Minibinder variants against a Burkholderiaceae GAF domain-containing protein

The target was a GAF domain-containing protein from Burkholderiaceae, possibly a single domain of a longer chain. Its site combined strands and a neighbouring helix, with hydrophobic side chains lying alongside arginines.

Target sequence: MTNDDKPAAGDSQQQAEALQALAGYLERSLDRACSVIMMRHTADVCTVYLGDPESPRAELKQIGAISIPLANEMLASTSSGANLLQIGDQHYRFSRIFGQVDGVAAVVFAAL

Starting minibinder, 69 residues: SRDERYRRALEPHRERILEHYLRSRGRRLSEYSPEEARRIFREMAVDQILFTLAGELPEIYEEVRREAQ

Predicted starting complex, target first:
């Protein structure tokens, strides 16, 4: 038994919140034809940017900061590589990959 | 591949990574057989491991990053 053995089974408020936040970020990334970049700066801070993950951080647009539990839930609710998920009434197709921006660890969500 | 380089670099730290992961879930590494522990580690995604290390165990993250280059 794993935390992700059924898409709808055992839904938590935190899972729903994490997926809704991700959907919002993905929608914004589609509007700008870029990626969602979730950067881990410290044990306590995770920031979300829009942009090209190969660009310097100064060229990225910060669009949010999220709690570490929410970031962890986004990772727990998605897969490395290609994803196709229903969030609310919408389907989202995206990739999830590890990256770095100016040496800072990041997870990149890129709409497909 | 890049993932293979990271997997190789992560291996020396496997037990520390697993203990950290399992403790956050209310479990201990000692509760699992070696075979179960290896399966759990293999199923963990590299990007999730690195993201966790960067924030929670940054000294290990830096060692792994250096070794995987």
């Amino acid at each position: 038994m794993t935390n992700d053995d059924k898409p709808a089974a055992g839904d938590s408020q935190q899972q729903a919140e994490a997926l809704q936040a991700l959907a919002g970020y993905l929608e914004r990334s589609l509007d700008r034809a870029c990626s969602v970049i979730m950067m881990r700066h410290t044990a306590d801070v995770c920031t979300v940017y829009l942009g090209d993950p190969e660009s310097p951080r100064a060229e990225l647009k910060q669009i949010g900061a999220i709690s570490i539990p929410l970031a962890n839930e986004m990772l727990a609710s998605t897969s490395s590589g290609a994803n196709l998920l229903q969030i609310g009434d919408q389907h989202y197709r995206f990739s999830r990959i590890f990256g770095q921006v100016d040496g800072v660890a990041a997870v990149v969500f890129a709409a497909l | 591949s890049r993932d293979e380089r990271y997997r190789r670099a992560l291996e020396p730290h496997r037990e520390r990574i697993l203990e950290h992961y399992l403790r956050s879930r209310g479990r201990r590494l000692s509760e699992y057989s070696p075979e179960e522990a290896r399966r759990i580690f293999r199923e963990m995604a590299v990007d999730q491991i690195l993201f966790t290390l960067a924030g929670e165990l940054p000294e290990i993250y830096e060692e792994v990053r250096r070794e995987a280059q």

All structures and binding outcomes here came from computation, not experiment.

In the starting model, binder helix 4 supplied most of the interface. Its Phe51 sat in a largely hydrophobic patch, while its Asp47 and Glu56 paired with target Arg96 and Arg40, respectively. Binder Leu50 and Tyr61 rested on target Phe98. Each variant was made from the best design so far, called the parent, and all mutations were in the binder.

1. With Asp47→Leu, the binder was predicted to bind far more weakly than the starting design. The aspartate had formed a salt bridge with target Arg96 and lain against target Phe98, whereas the leucine variant could not be placed reliably. Leucine is similar in size but nonpolar, so it probably left the arginine without a suitable partner.

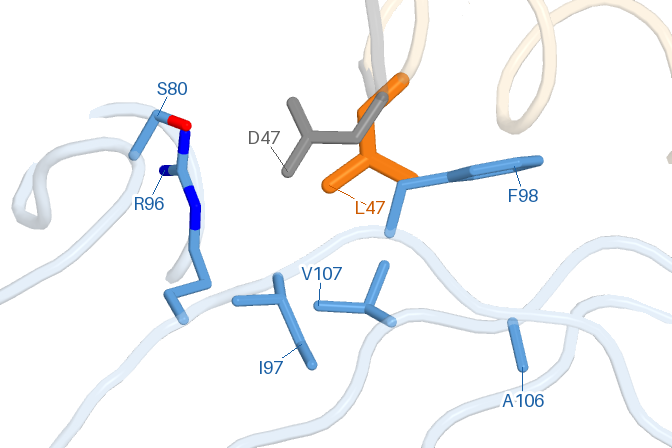
Asp47→Leu near target Arg96, Phe98 and Val107, with the old side chain gray, the new one orange and target residues blue. The close-ups each come from a single predicted structure, whose polar contacts are dashed; only those that persist from model to model count as bonds in the text.

2. Asp47→Asn made the modelled interaction much weaker. The parent's pairing with target Arg96 gave way to an uncertain binding arrangement. Asparagine keeps nearly the shape of aspartate and can still hydrogen-bond, which suggested that the negative charge itself mattered.

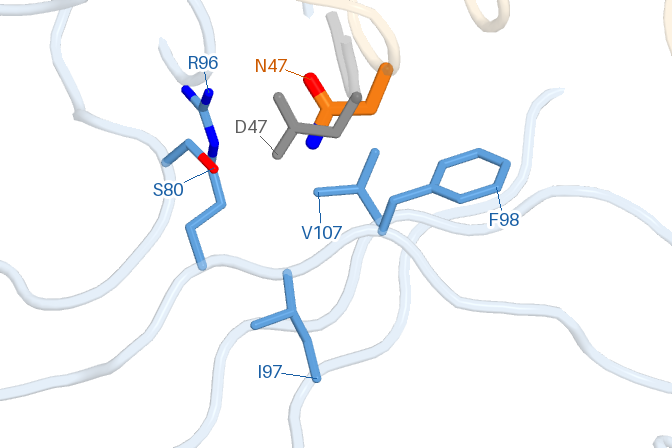
Asp47→Asn beside target Ser80, Arg96 and Phe98.

3. The Phe51→Gln variant was expected to be a much weaker binder. The helix 4 phenylalanine had nestled among target Met38, Arg40, Cys46, Ala71, Leu75 and Val107, with its backbone hydrogen-bonded to that arginine. No dependable complex emerged with glutamine, whose flexible polar side chain was probably a poor substitute for a ring on this greasy surface.

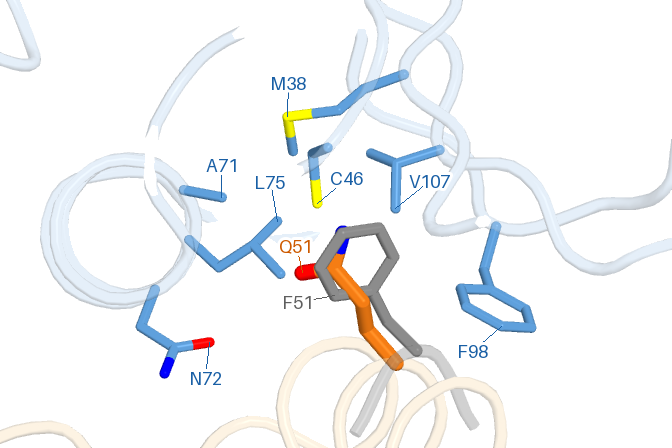
Phe51→Gln among target Met38, Cys46, Ala71, Leu75 and Val107.

4. After Ala45→Ser, in the loop before helix 4, the modelled interaction got stronger, and this variant became the parent. Alanine had grazed target Ser80 and Arg96, and serine only brushed the arginine. The binder shifted, however: its Ser24 gained a hydrogen bond to target Asn72, its Arg25 formed a salt bridge with target Glu73, and its Phe51 exchanged contact with target Val107 for Asn72. The benefit probably came indirectly, through the engagement of helix 2.

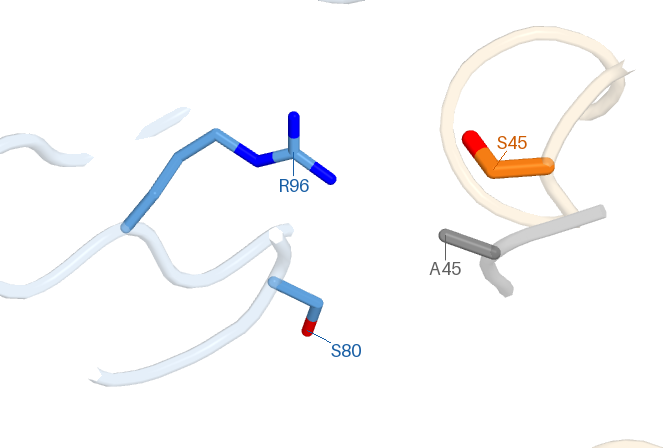
Ala45→Ser with target Ser80 and Arg96.

5. Gly55→Met/Glu56→Gln was predicted to bind far more weakly than the new parent. The glycine had made a backbone-to-backbone hydrogen bond with target Ala43, while the glutamate touched that alanine and paired with target Arg40. The variant's position on the target was uncertain. Added bulk, lost charge or both could have been responsible.

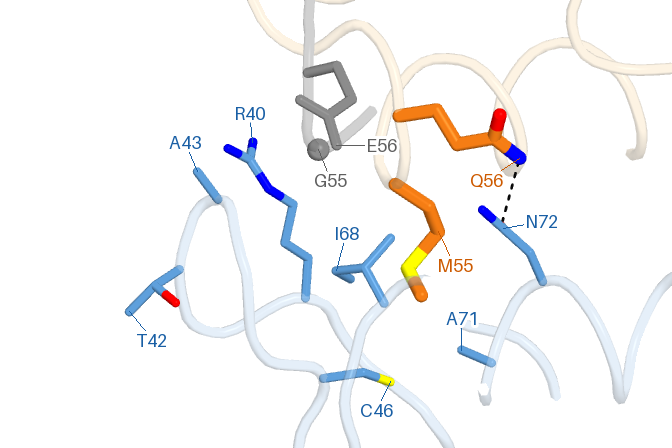
Gly55→Met/Glu56→Gln near target Arg40, Thr42 and Ala43.

6. Combining Asp47→Glu/Gln48→Phe gave what was expected to be a much weaker binder. In the parent, the aspartate met target Arg96 and Phe98, and the glutamine lay on target Leu75 and Ala76. No convincing fit was found for the variant. Glutamate kept the charge but may have reached too far, or phenylalanine may have crowded the target helix; the two effects were not separated.

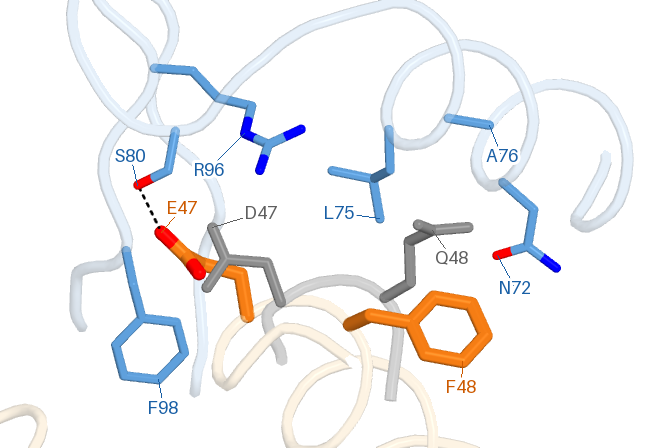
Asp47→Glu/Gln48→Phe with target Leu75, Ala76, Arg96 and Phe98.

7. Ser45→Thr weakened the modelled interaction, so serine stayed. The loop residue lost its faint touch on target Arg96 and found no lasting replacement. So small a contact hardly explained the result, although threonine's extra methyl group may have altered the loop's preferred shape.

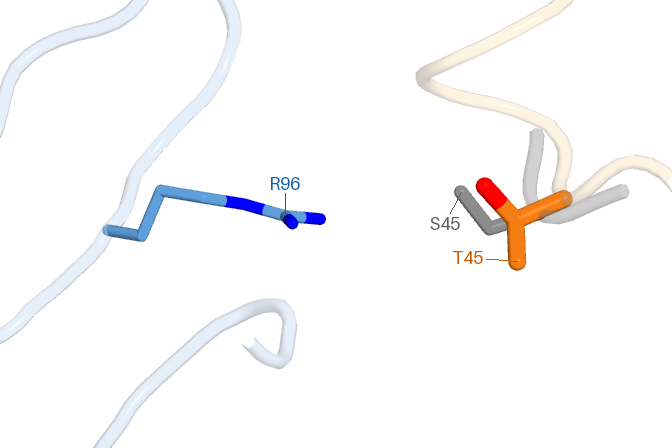
Ser45→Thr beside target Arg96.

8. With Gln48→Ser, the design was predicted to bind about as tightly as the parent, which was retained. Glutamine had rested against target Leu75 and Ala76, and the shorter serine only skimmed them. That packing apparently contributed little.

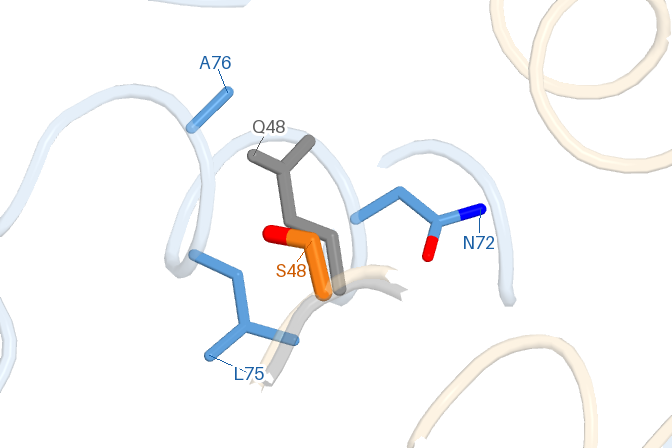
Gln48→Ser near target Asn72, Leu75 and Ala76.

9. The Arg25→Ser variant was expected to be a weaker binder. This helix 2 position lost its salt bridge with target Glu73 and merely grazed target Pro69. The hydrogen bonds from binder Ser24 to target Asn72 and from binder Gly55 to target Ala43 also disappeared, as did contact between binder Phe51 and target Met38. Binder Asp47 and Glu56 gained packing against their arginine partners, but the long, positive side chain seemed to have helped seat the whole binder.

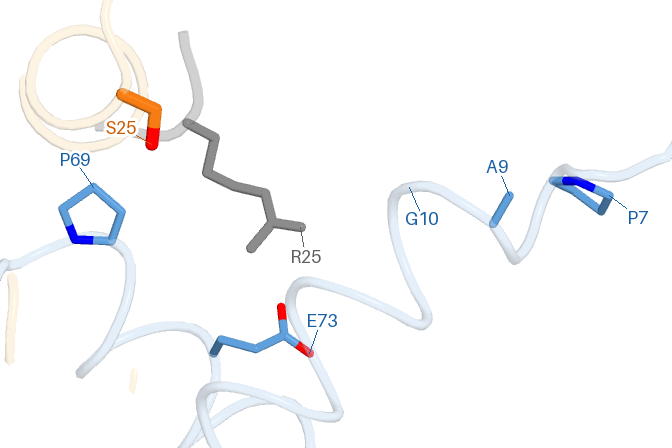
Arg25→Ser with target Pro7, Ala9, Pro69 and Glu73.

10. Leu53→Ala was predicted to bind more tightly and was carried forward. Neither side chain at this helix 4 position made lasting contact with the target, so the contacts did not explain the gain. Alanine is small and favors helices, and it may have helped the binder settle internally.

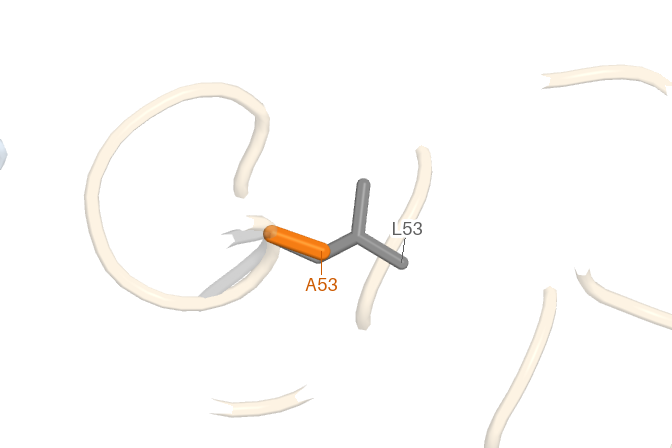
Leu53→Ala, with no target residue near enough to be drawn.

11. Glu36→Gln left the modelled interaction essentially unchanged and was not kept. The glutamate, in helix 3, had no regular partner on the target, and glutamine only brushed target Thr2. The charge at this peripheral position appeared to matter little.

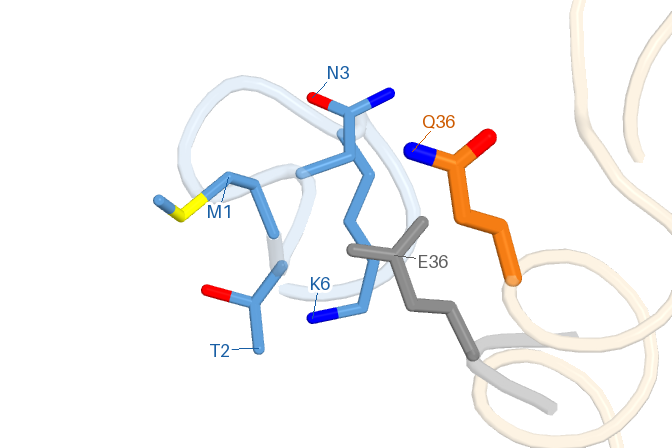
Glu36→Gln near target Met1, Thr2, Asn3 and Lys6.

12. Tyr32→Phe/Gln48→Ser was expected to be a stronger binder, and it became the parent. Binder loop position 32 had no persistent target contact with or without its hydroxyl, while position 48 went from packing against target Leu75 to skimming Leu75 and Ala76. New contacts appeared near the target's N-terminus: binder Arg25 hydrogen-bonded to the backbone of target Ala8 and lay against target Ala9, and binder Ile40 met target Pro7. These may explain the gain. Gln48→Ser had been neutral in an earlier parent, but Tyr32→Phe was never tried alone, so the credit belonged to the pair.

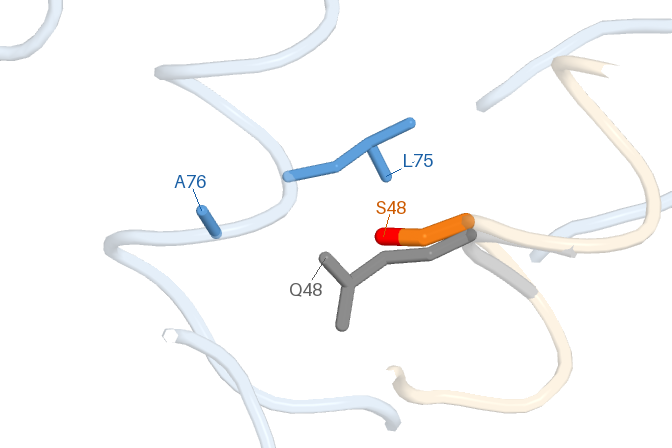
Gln48→Ser beside target Leu75 and Ala76.

13. The modelled interaction got much weaker with Ala54→Leu/Glu56→Asp. Leucine made fuller contact with target Ala105, and aspartate kept the salt bridge to target Arg40 but no longer lay against target Ala43. Binder Gly55 lost its backbone bond to target Ala43, and binder Phe51 left target Met38 and Val107 while gaining Asn72. Either the bulkier residue or the shorter acid may have nudged helix 4 out of place.

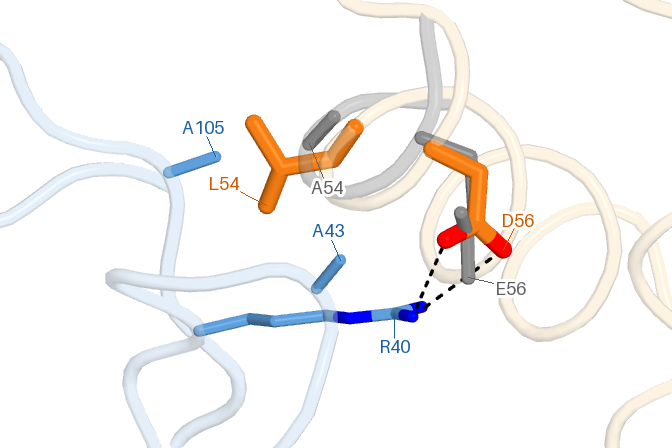
Ala54→Leu/Glu56→Asp with target Arg40, Ala43 and Ala105.

14. With Gly55→Ser, the binder was predicted to bind far more weakly. Serine leaned on target Arg40 in place of glycine's backbone bond to target Ala43, and binder Glu56 also gained packing on that arginine. Binder Phe51 lost its backbone bond to target Arg40 and its contact with target Ala71, and binder Tyr61 lost its hydrogen bond to target Gln100. Even a small side chain seemed to disturb the close approach of the backbones.

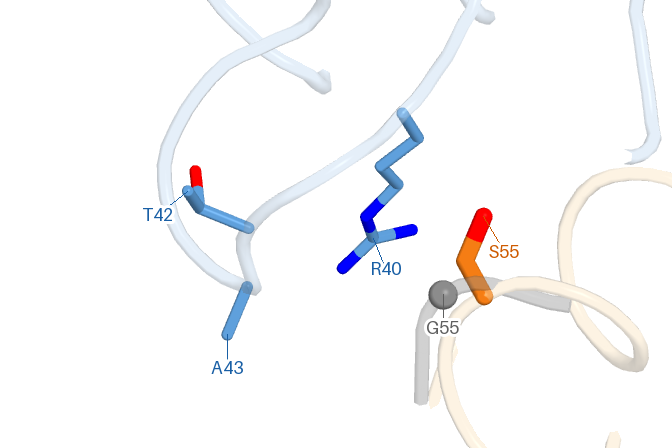
Gly55→Ser near target Arg40, Thr42 and Ala43.

15. Leu50→Ile made the modelled interaction much weaker. Both isomers lay against target Phe98, and binder Phe51 gained contact with target Asn72, but binder Arg25 and Ile40 let go of target Pro7, Ala8 and Ala9. Isoleucine branches closer to the backbone, which may have changed the packing of helix 4 enough to affect other parts of the interface.

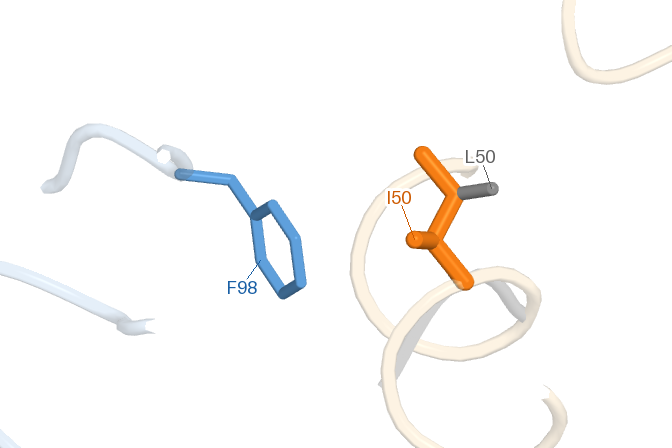
Leu50→Ile beside target Phe98.

16. The Leu50→Tyr variant was expected to be a far weaker binder. Tyrosine still reached target Phe98, but binder Phe51 lost its own contact with that ring, and binder Gly55 lost its bond to target Ala43. Together with the isoleucine result, this suggested that leucine's particular shape mattered beyond simply touching the target.

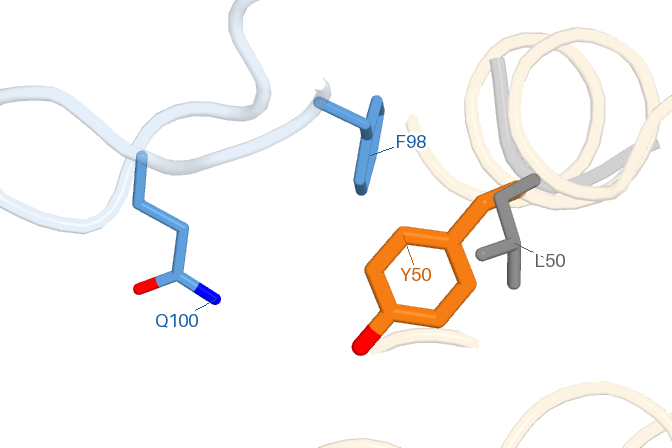
Leu50→Tyr with target Phe98 and Gln100.

17. Gly55→Met on its own was predicted to bind much more weakly. The binder took up a different orientation, with methionine against target Ala105, Ala106 and Val107 instead of glycine's backbone bond to target Ala43. As with serine, the original arrangement apparently could not accommodate a side chain, and the new hydrophobic contacts did not compensate.

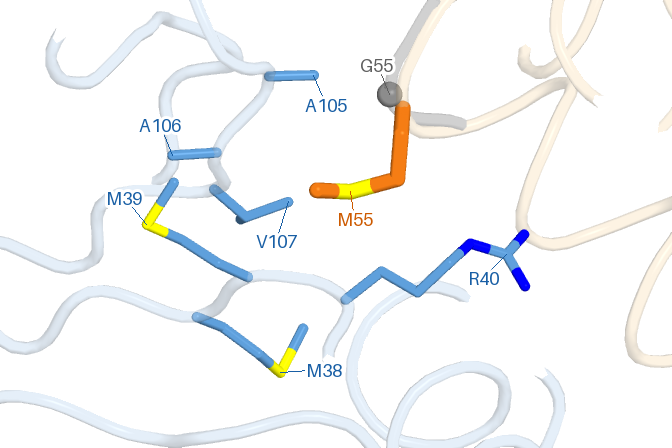
Gly55→Met near target Met38, Ala105, Ala106 and Val107, with the old binder laid onto the new pose.

18. After Ile40→Tyr/Asp47→Pro, the modelled interaction was far weaker. The helix 3 isoleucine had touched target Pro7 and the aspartate had engaged target Arg96 and Phe98, but the variant had no trustworthy placement. Proline removes the charge and tends to disrupt helices, consistent with earlier losses at position 47, although the tyrosine's share remained unknown.

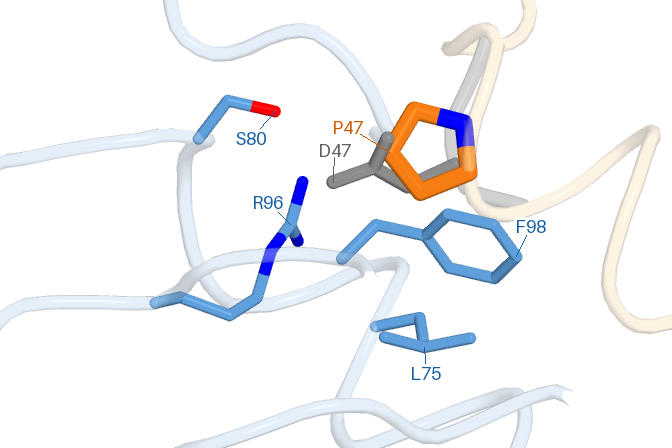
Asp47→Pro among target Leu75, Ser80, Arg96 and Phe98.

The best design was variant 12, which carried Tyr32→Phe/Ala45→Ser/Gln48→Ser/Leu53→Ala. It was predicted to bind far more tightly than the starting design, and its interface was modelled with confidence.

Final sequence: SRDERYRRALEPHRERILEHYLRSRGRRLSEFSPEEARRIFREMSVDSILFTAAGELPEIYEEVRREAQ

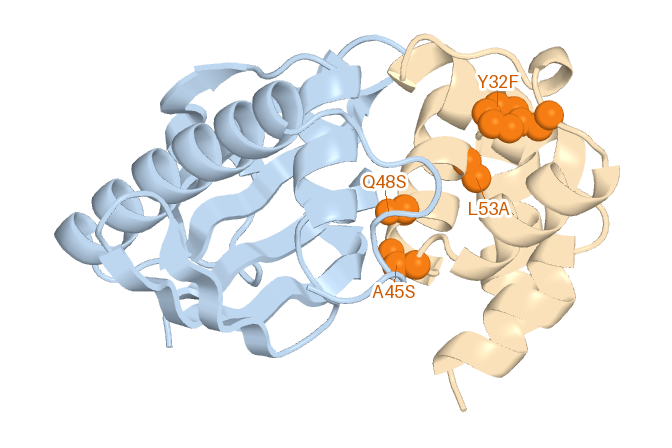
The whole final complex, with the target pale blue, the binder pale orange and side chains that differ from the start shown as orange spheres.

For this target, the predictions favored a helix with a hydrophobic centre flanked by acids. Binder Phe51 supplied an aromatic ring for the patch around target Met38, Cys46, Ala71, Leu75 and Val107, and binder Leu50 suited target Phe98 better than isoleucine or tyrosine did. On one side, binder Asp47 offered a negative charge to target Arg96. On the other, binder Gly55 allowed a backbone bond to target Ala43, and binder Glu56 paired with target Arg40, although that glutamate was never mutated alone.

Around this core, the models favored a long, positive side chain at binder position 25, reaching target Glu73 and the N-terminal loop. Binder Tyr21 and Ser24 met target Asn72, binder Ile40 met target Pro7, and binder Tyr61 and Arg65 covered the strand surface around target Gln100, though none of these was tested individually. The predicted gains came from smaller or subtly altered residues at the edge of the interface or away from it. The changes to avoid, by these predictions, were removing the charge at binder position 47 or 25, swapping the ring at 51 for a polar amide, reshaping the leucine at 50, adding a side chain at 55, and combining extra bulk at 54 with a shorter acid at 56.